# Nanobody design against Cgi121

The target was the EKC/KEOPS complex subunit Cgi121 from Schizosaccharomyces pombe.

Target sequence: MILPLFPETQVHVFVYENVSNCAAIHEQLISQNPIYDYAFLDAATILYKKQVYSAIIRALEDRRDEQMKTKTIHSEVILSLSPKTEISSAFRQFSMTKKSKNIVVVKIDSKLTEEEEFERLDKLVEGNRVEFSDEELQKLIDFKVLKKNYKLDPSTLENPLASILSSIALRGYS

Starting nanobody: DVQLVESGGGLVQAGGSLRLSCAASGFRFSSYAMYWGRQAPGKGREWVSGISWRGGSTAYASSVKGRFTISRDNAKNTLYLQMNNLKPEDTALYYCAAGLFPYSTDEADYDYWGQGTQVTVSS

The two are predicted to dock like this:
């Protein structure tokens, strides 16, 4: 996928359910293995496609403006999902952990087609690929986690998208 | 009572310039991406330009790139379109729009629209 505001940047997003090897993936991420150069998100924290794309766009803007707070564009996506600027909080709240069951995987600056990137990723992830769609994300979300991460109250639960997107847009500027 | 009110349209000769403004009220302007669109007589709506929440990222339709510049002033809740080297084919009703999702050319993703301001470019 190519984002209109970043026409030189190819982005792929994949969703896996029932992942059995998150602990092994986590060890590779800590080891900084370049084969694992993706953003691995816990799907329990992701409700909307637009949530992920807004974080990607925020990270790409910060990279272009030399305002990144983390070492890689993929770690910057994880930070950009957070309404707060504190890096370790963002990783605790949104990153895949050893105990995650379902994941969203983001690749930025891909030189591959979606299917070529999938073939690489599928060798790394032991789980079932599902469509990156709001319908599939709704099956995997944990609403208690979502409410906590974005401090949603009962009145915002009817339209959480607006609150979530505003949080991503306003991080560090409110 | 969300309002987007465009101004600055008018009649201009080919090669000339205009600056459009879009005054916003009734919502938190800085949390919205802003867009310019246009509609020529008897034609469909055309996406012209978009700008991110704080103005860091801009995009343009190929037909206007290099001639038009989008900008915003979040302190004044105002969106701008500087239009240079205008051509007769730029004649259209120009409208602004706002969306929480910053990077869509799909009008279904926009939340608010202005009424538009007419730009007419004579040869």
């Amino acid at each position: 996928m190519i984002l209109p505001l970043f026409p030189e940047t190819q982005v792929h997003v994949f969703v896996y359910e029932n992942v059995s090897n998150c602990a092994a993936i986590h060890e590779q991420l800590i080891s900084q293995n370049p084969i694992y150069d993706y953003a691995f998100l816990d799907a329990a924290t992701i409700l909307y496609k637009k949530q992920v794309y807004s974080a990607i766009i925020r990270a790409l803007e910060d990279r272009r403006d030399e305002q990144m707070k983390t070492k890689t564009i993929h770690s910057e996506v994880i930070l950009s999902l957070s309404p707060k600027t504190e890096i370790s909080s963002a990783f605790r709240q949104f990153s895949m952990t050893k105990k995650s069951k379902n994941i969203v995987v983001v690749k930025i600056d891909s030189k591959l087609t979606e299917e070529e990137e999938f073939e690489r990723l599928d060798k790394l992830v032991e789980g079932n690929r599902v469509e990156f769609s709001d319908e599939e994300l709704q099956k995997l979300i944990d609403f208690k986690v979502l409410k906590k991460n974005y401090k949603l109250d009962p009145s915002t639960l009817e339209n959480p998208l607006a609150s979530i997107l505003s949080s991503i847009a306003l991080r560090g500027y409110s | 009572d969300v309002q987007l009110v465009e101004s600055g349209g008018g009649l201009v000769q080919a090669g000339g310039s205009l600056r459009l403004s879009c005054a916003a009220s009734g919502f938190r302007f800085s949390s919205y991406a802003m867009y310019w669109g246009r509609q020529a007589p008897g034609k469909g709506r055309e996406w012209v330009s978009g700008i991110s929440w704080r103005g860091g990222s801009t995009a343009y339709a190929s037909s206007v790139k290099g001639r038009f510049t989008i900008s915003r002033d979040n302190a004044k809740n105002t969106l701008y379109l500087q239009m240079n080297n205008l051509k007769p084919e730029d004649t259209a009703l120009y409208y602004c729009a706002a969306g929480l999702f910053p990077y869509s050319t799909d009008e279904a993703d926009y939340d608010y629209w202005g009424q538009g301001t007419q730009v007419t470019v004579s040869s």

All structures and changes in binding described here were computational predictions, and none was checked by experiment.

## The binder loops along target Ala162 to Tyr173

Round 1, p.Arg28Thr + p.Ser104Pro (numbered sequentially along the nanobody), ranked lower than the starting design. Binder Arg28 in CDR1 had rested against target Leu170, while Ser104 in CDR3 had no steady partner. The mutant could not be placed reliably, leaving the cause open.

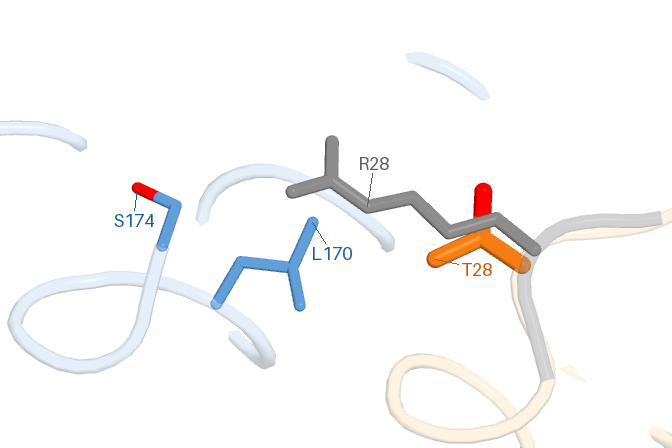
Mutation p.Arg28Thr near target Leu170 and Ser174, with the old side chain gray, the new one orange and the target blue. The close-ups each come from a single predicted structure, whose polar contacts are dashed; the text follows the consensus of the predictions, so the two can differ.

In round 2, p.Arg54Trp + p.Leu100Trp weakened predicted binding and gave no dependable pose. Binder Arg54 in CDR2 had formed a salt bridge with target Glu61, hydrogen-bonded to the Ala169 backbone and leaned on Tyr173. Binder Leu100 in CDR3 had touched target Ala162 and Leu165. Either lost charge or added bulk could have been responsible.

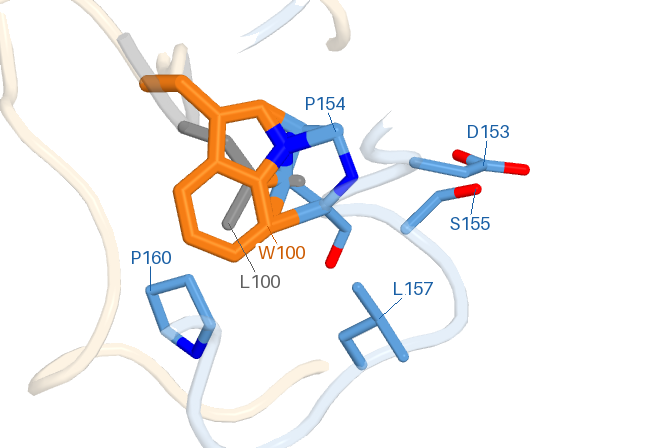
Mutation p.Leu100Trp near target Asp153, Pro154 and Leu157, with the old binder laid onto the new pose.

## CDR2 beside target Leu5 and Glu61

Round 3, p.Arg28Thr + p.Ser57Ala, ranked slightly higher and replaced the starting design as the parent sequence. Binder residue 57 gave up hydrogen bonds to target Glu61 and Arg64 and settled against nonpolar Leu5 and Phe6. Binder Thr28 only grazed target Leu170. Neither mutation was tested alone.

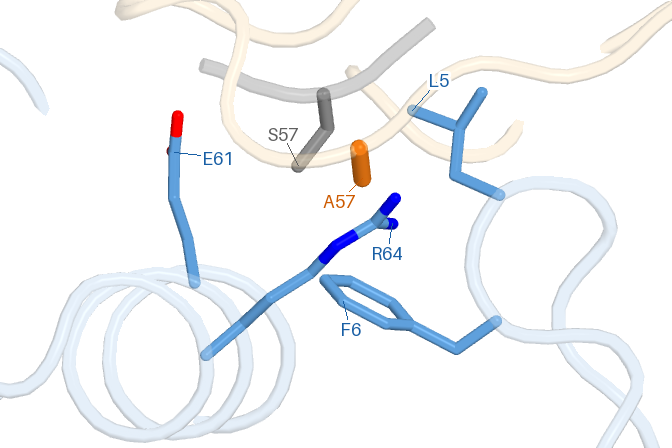
Mutation p.Ser57Ala among target Leu5, Phe6, Glu61 and Arg64.

With p.Ala57Ser + p.Ala59Val in round 4, predicted binding was slightly weaker. The serine recovered its hydrogen bonds and the valine reached target Pro4. However, binder Arg54 lost contacts with target Glu61 and a salt bridge to Asp62, which may have outweighed those gains.

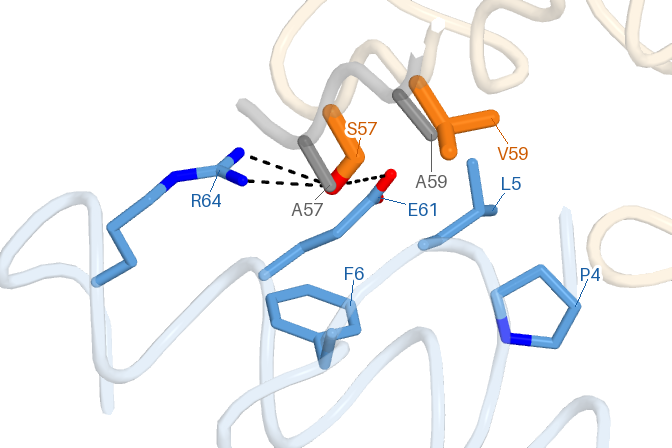
Mutations p.Ala57Ser + p.Ala59Val beside target Pro4, Leu5, Glu61 and Arg64.

Round 5, p.Arg54Tyr + p.Ala57Ser, ranked far lower, with no reliable pose. In the parent sequence, Arg54 formed salt bridges with target Asp62 and Asp65, which a neutral tyrosine could not reproduce.

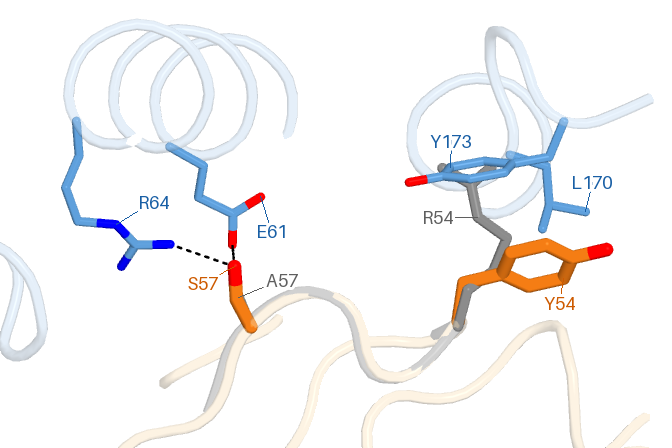
Mutations p.Arg54Tyr + p.Ala57Ser near target Glu61, Arg64 and Tyr173, with the old binder laid onto the new pose.

In round 6, p.Ile51Val + p.Arg54Tyr was predicted to destabilize the complex greatly, and the pose was again uncertain. Binder Ile51 had merely brushed target Leu5, so losing Arg54, as in round 5, was the likelier cause.

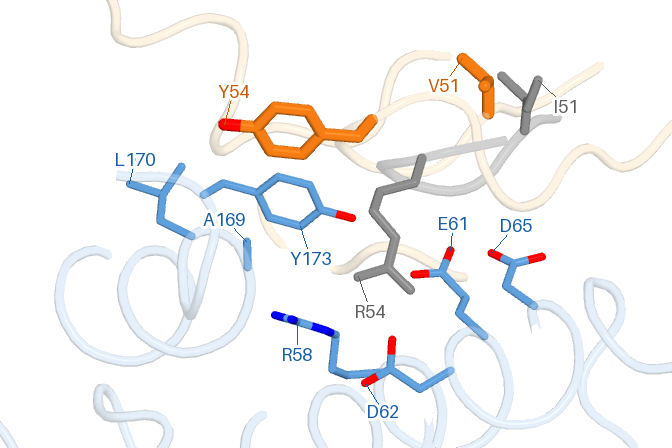
Mutations p.Ile51Val + p.Arg54Tyr with target Asp62, Asp65 and Tyr173.

## CDR3 and the target's N-terminal loop

Round 7, p.Ala57Ser + p.Tyr103Leu, strengthened predicted binding and was carried forward. Binder Ser57 again hydrogen-bonded to target Glu61 and Arg64. Binder Tyr103 had touched target Leu3, Pro4, Tyr53 and Ile57, whereas leucine met only Leu5. Since serine had not sufficed in round 4, a compact hydrophobic fit at 103 may have contributed.

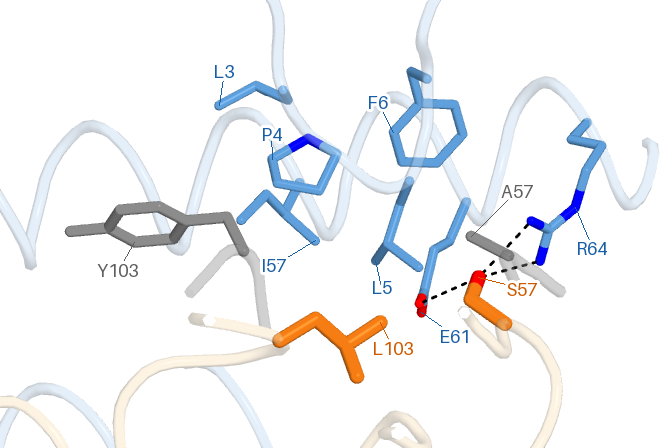
Mutations p.Ala57Ser + p.Tyr103Leu with target Leu5, Ile57, Glu61 and Arg64.

Round 8 tried p.Leu103Tyr + p.Ala108Tyr, which ranked lower. Binder Tyr103 spread over target Leu5, Phe6 and Ile57, while binder Pro102 left target Ser54. The ring may have shifted CDR3, although the new tyrosine at 108, which found no steady partner, could also have done so.

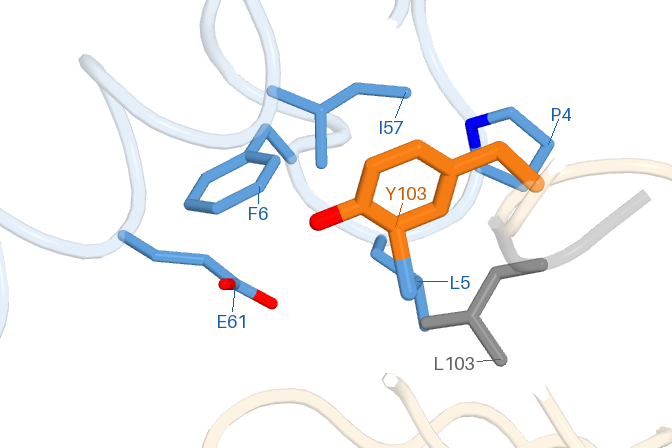
Mutation p.Leu103Tyr beside target Leu5, Phe6 and Ile57.

For p.Leu103Phe alone, in round 9, predicted binding was probably weaker. Both side chains lay against target Leu5, so the contacts did not explain the difference.

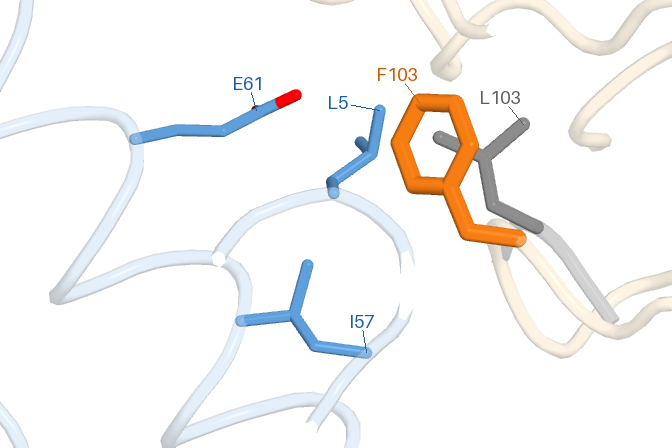
Mutation p.Leu103Phe near target Leu5, Ile57 and Glu61.

Round 10, p.Leu100Ile + p.Leu103Phe, was predicted to stabilize the complex and became the parent sequence. The isoleucine added contact with target Ser166, the phenylalanine reached Pro4, and binder Trp53 gained a hydrogen bond to target Glu61. Comparison with round 9 pointed to Ile100 as the helpful change in this background, perhaps because its branching suited the helix surface.

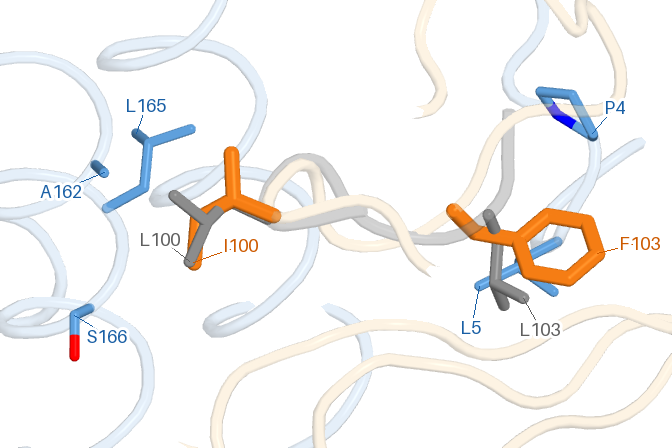
Mutations p.Leu100Ile + p.Leu103Phe with target Pro4, Leu5, Leu165 and Ser166.

In round 11, p.Ile100Leu + p.Phe103Tyr + p.Ser104Tyr ranked far lower. Binder Leu100 kept only its contact with target Ala162. The tyrosine at 103 moved toward target Met1 and Leu3, and the one at 104 took over Leu5. This suggested that CDR3 had slid at the expense of its hold on the helix.

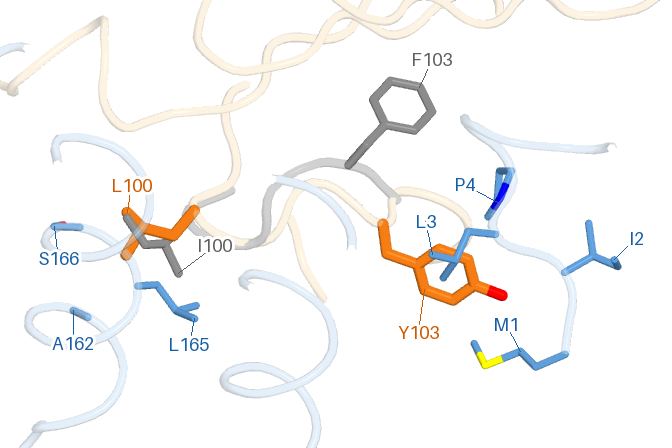
Mutations p.Ile100Leu + p.Phe103Tyr with target Met1, Leu3, Pro4 and Ala162.

## Across the target's helices and neighboring loops

Round 12 combined p.Ser31Ala + p.Ser52Thr + p.Gly56Ser + p.Ala59Leu + p.Ile100Leu. Predicted binding was stronger, and all were kept. Binder Thr52, Ser56 and Ser57 now all hydrogen-bonded to target Glu61, whose carboxylate suits hydroxyl donors. This plausibly offset binder residue 31 losing its hydrogen bond to target Ser166, though no mutation was isolated. Binder Leu59 only skimmed target Pro4 and Leu5.

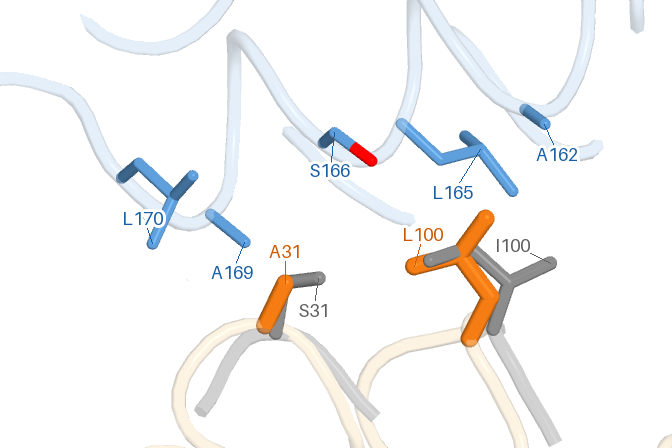
Mutations p.Ser31Ala + p.Ile100Leu along target Ala162, Leu165, Ser166 and Leu170.

Round 13, p.Arg54Tyr + p.Leu100Thr + p.Phe103Tyr, made predicted binding much weaker and yielded no trustworthy pose. It removed the arginine bonded to the target's Ala169 backbone and put hydroxyls where nonpolar side chains had met target Leu165 and Leu5. Any of these could have contributed.

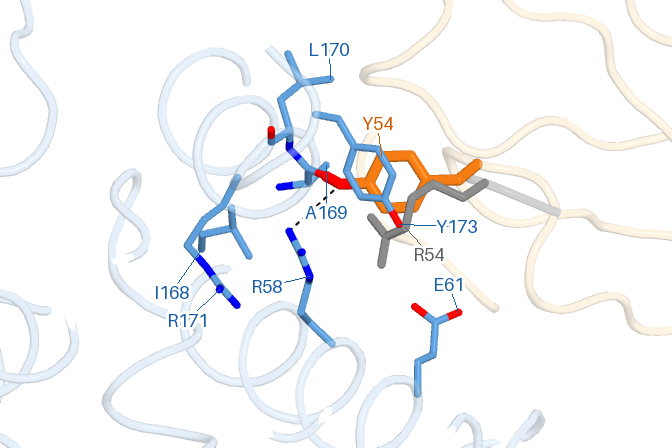
Mutation p.Arg54Tyr near target Arg58, Ala169 and Tyr173.

In round 14, p.Arg54Val + p.Phe101His ranked far lower and could not be positioned confidently. Binder Phe101 had nestled against target Lys50, Tyr53 and Ile57, a patch probably less suited to polar histidine. The simultaneous loss of binder Arg54 obscured that effect.

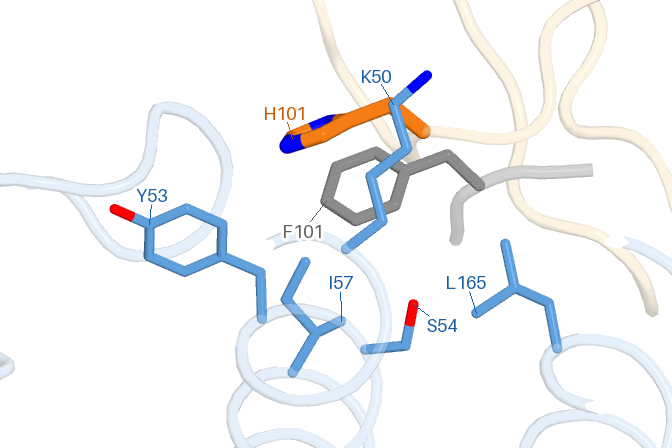
Mutation p.Phe101His beside target Lys50, Tyr53 and Ile57.

Round 15, p.Phe103Tyr + p.Thr105Pro, was predicted to destabilize the complex severely. Binder Tyr103 stayed on target Leu5, but residue 105 lost target Pro4 and CDR1 lost target Leu170. Proline may have constrained CDR3 unfavorably, or the tyrosine hydroxyl may have been poorly accommodated.

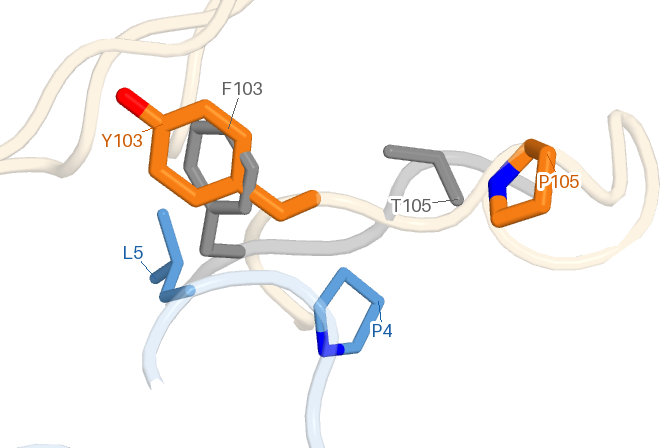
Mutations p.Phe103Tyr + p.Thr105Pro beside target Pro4 and Leu5.

## CDR2 and the charged face from target Arg58 to Asp65

Round 16, p.Ser56Arg + p.Ser57Thr + p.Leu100Ile + p.Glu107Phe + p.Ala108Ser, ranked higher and became the parent sequence. Binder Arg56 formed salt bridges with target Asp62 and Asp65 and a hydrogen bond with Gln67, despite nearing positively charged Arg64. Binder Thr57 preserved the serine's hydrogen bonds, Ile100 kept the same partners, and positions 107 and 108 made no steady contact. The new charge pairing was a likely but unproven explanation.

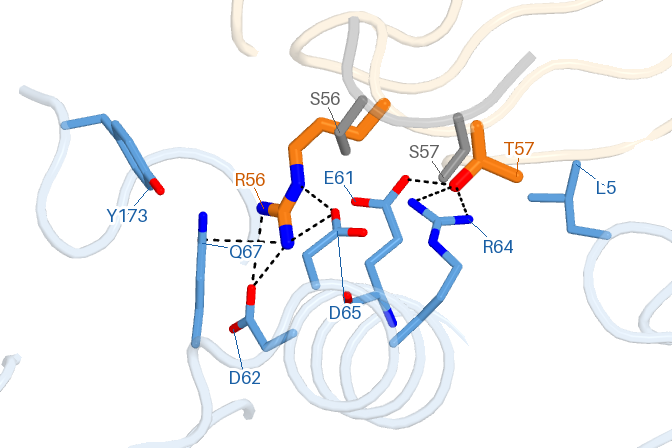
Mutations p.Ser56Arg + p.Ser57Thr with target Glu61, Asp62, Arg64 and Asp65.

In round 17, p.Thr52Arg + p.Trp53Asp + p.Ile100Leu gave stronger predicted binding and was retained. Binder Trp53 had lain against target Arg58 and Ala169, whereas aspartate formed a salt bridge with Arg58. Binder Arg52 paired with target Glu61 but also approached Arg58, a repulsion that the neighboring aspartate may have eased. Binder Leu100 added contact with target Ser166. Their separate contributions remained unresolved.

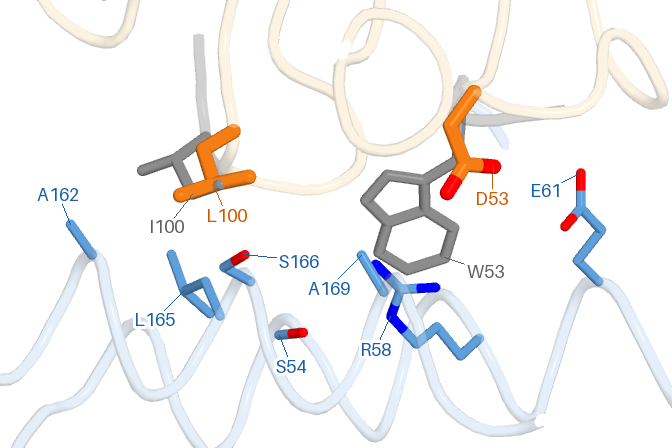
Mutations p.Trp53Asp + p.Ile100Leu with target Arg58, Ala162, Leu165 and Ser166.

## The whole interface

The round 17 design was the best overall and ranked far higher than the start.

Final sequence: DVQLVESGGGLVQAGGSLRLSCAASGFTFSAYAMYWGRQAPGKGREWVSGIRDRGRTTLYASSVKGRFTISRDNAKNTLYLQMNNLKPEDTALYYCAAGLFPFSTDFSDYDYWGQGTQVTVSS

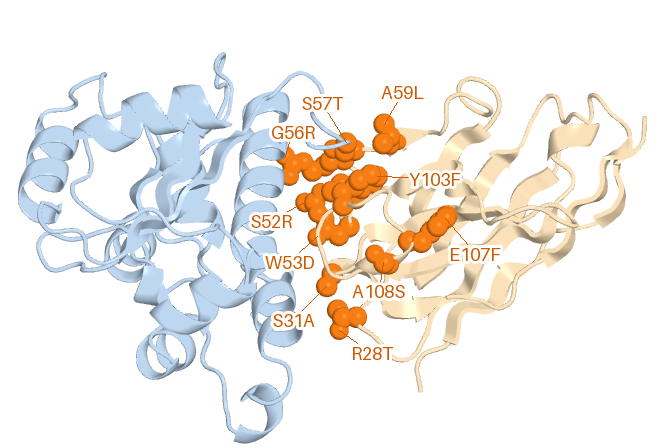
The final complex, with the target pale blue, the binder pale orange and side chains that differ from the start as orange spheres.

The predictions favored a CDR2 that complemented the target's charged helix: binder Arg52 toward target Glu61, binder Asp53 toward target Arg58, and binder Arg56 toward target Glu61, Asp62 and Asp65. A small hydroxyl side chain at 57 linked target Glu61 and Arg64, while binder Arg54 held target Tyr173 and the Ala169 backbone.

In CDR3, they favored mostly hydrophobic side chains: leucine or isoleucine at 100 against target Ala162 and Leu165, phenylalanine at 101 against target Tyr53 and Ile57, and leucine or phenylalanine at 103 against target Leu5. Binder Pro102 on target Ile57 and the salt bridge from binder Asp109 to target Lys50 were present at both start and finish, but were never varied.

The predictions argued most against replacing binder Arg54 or reintroducing tyrosine at 103. Every round that did either ranked lower, although always alongside other mutations.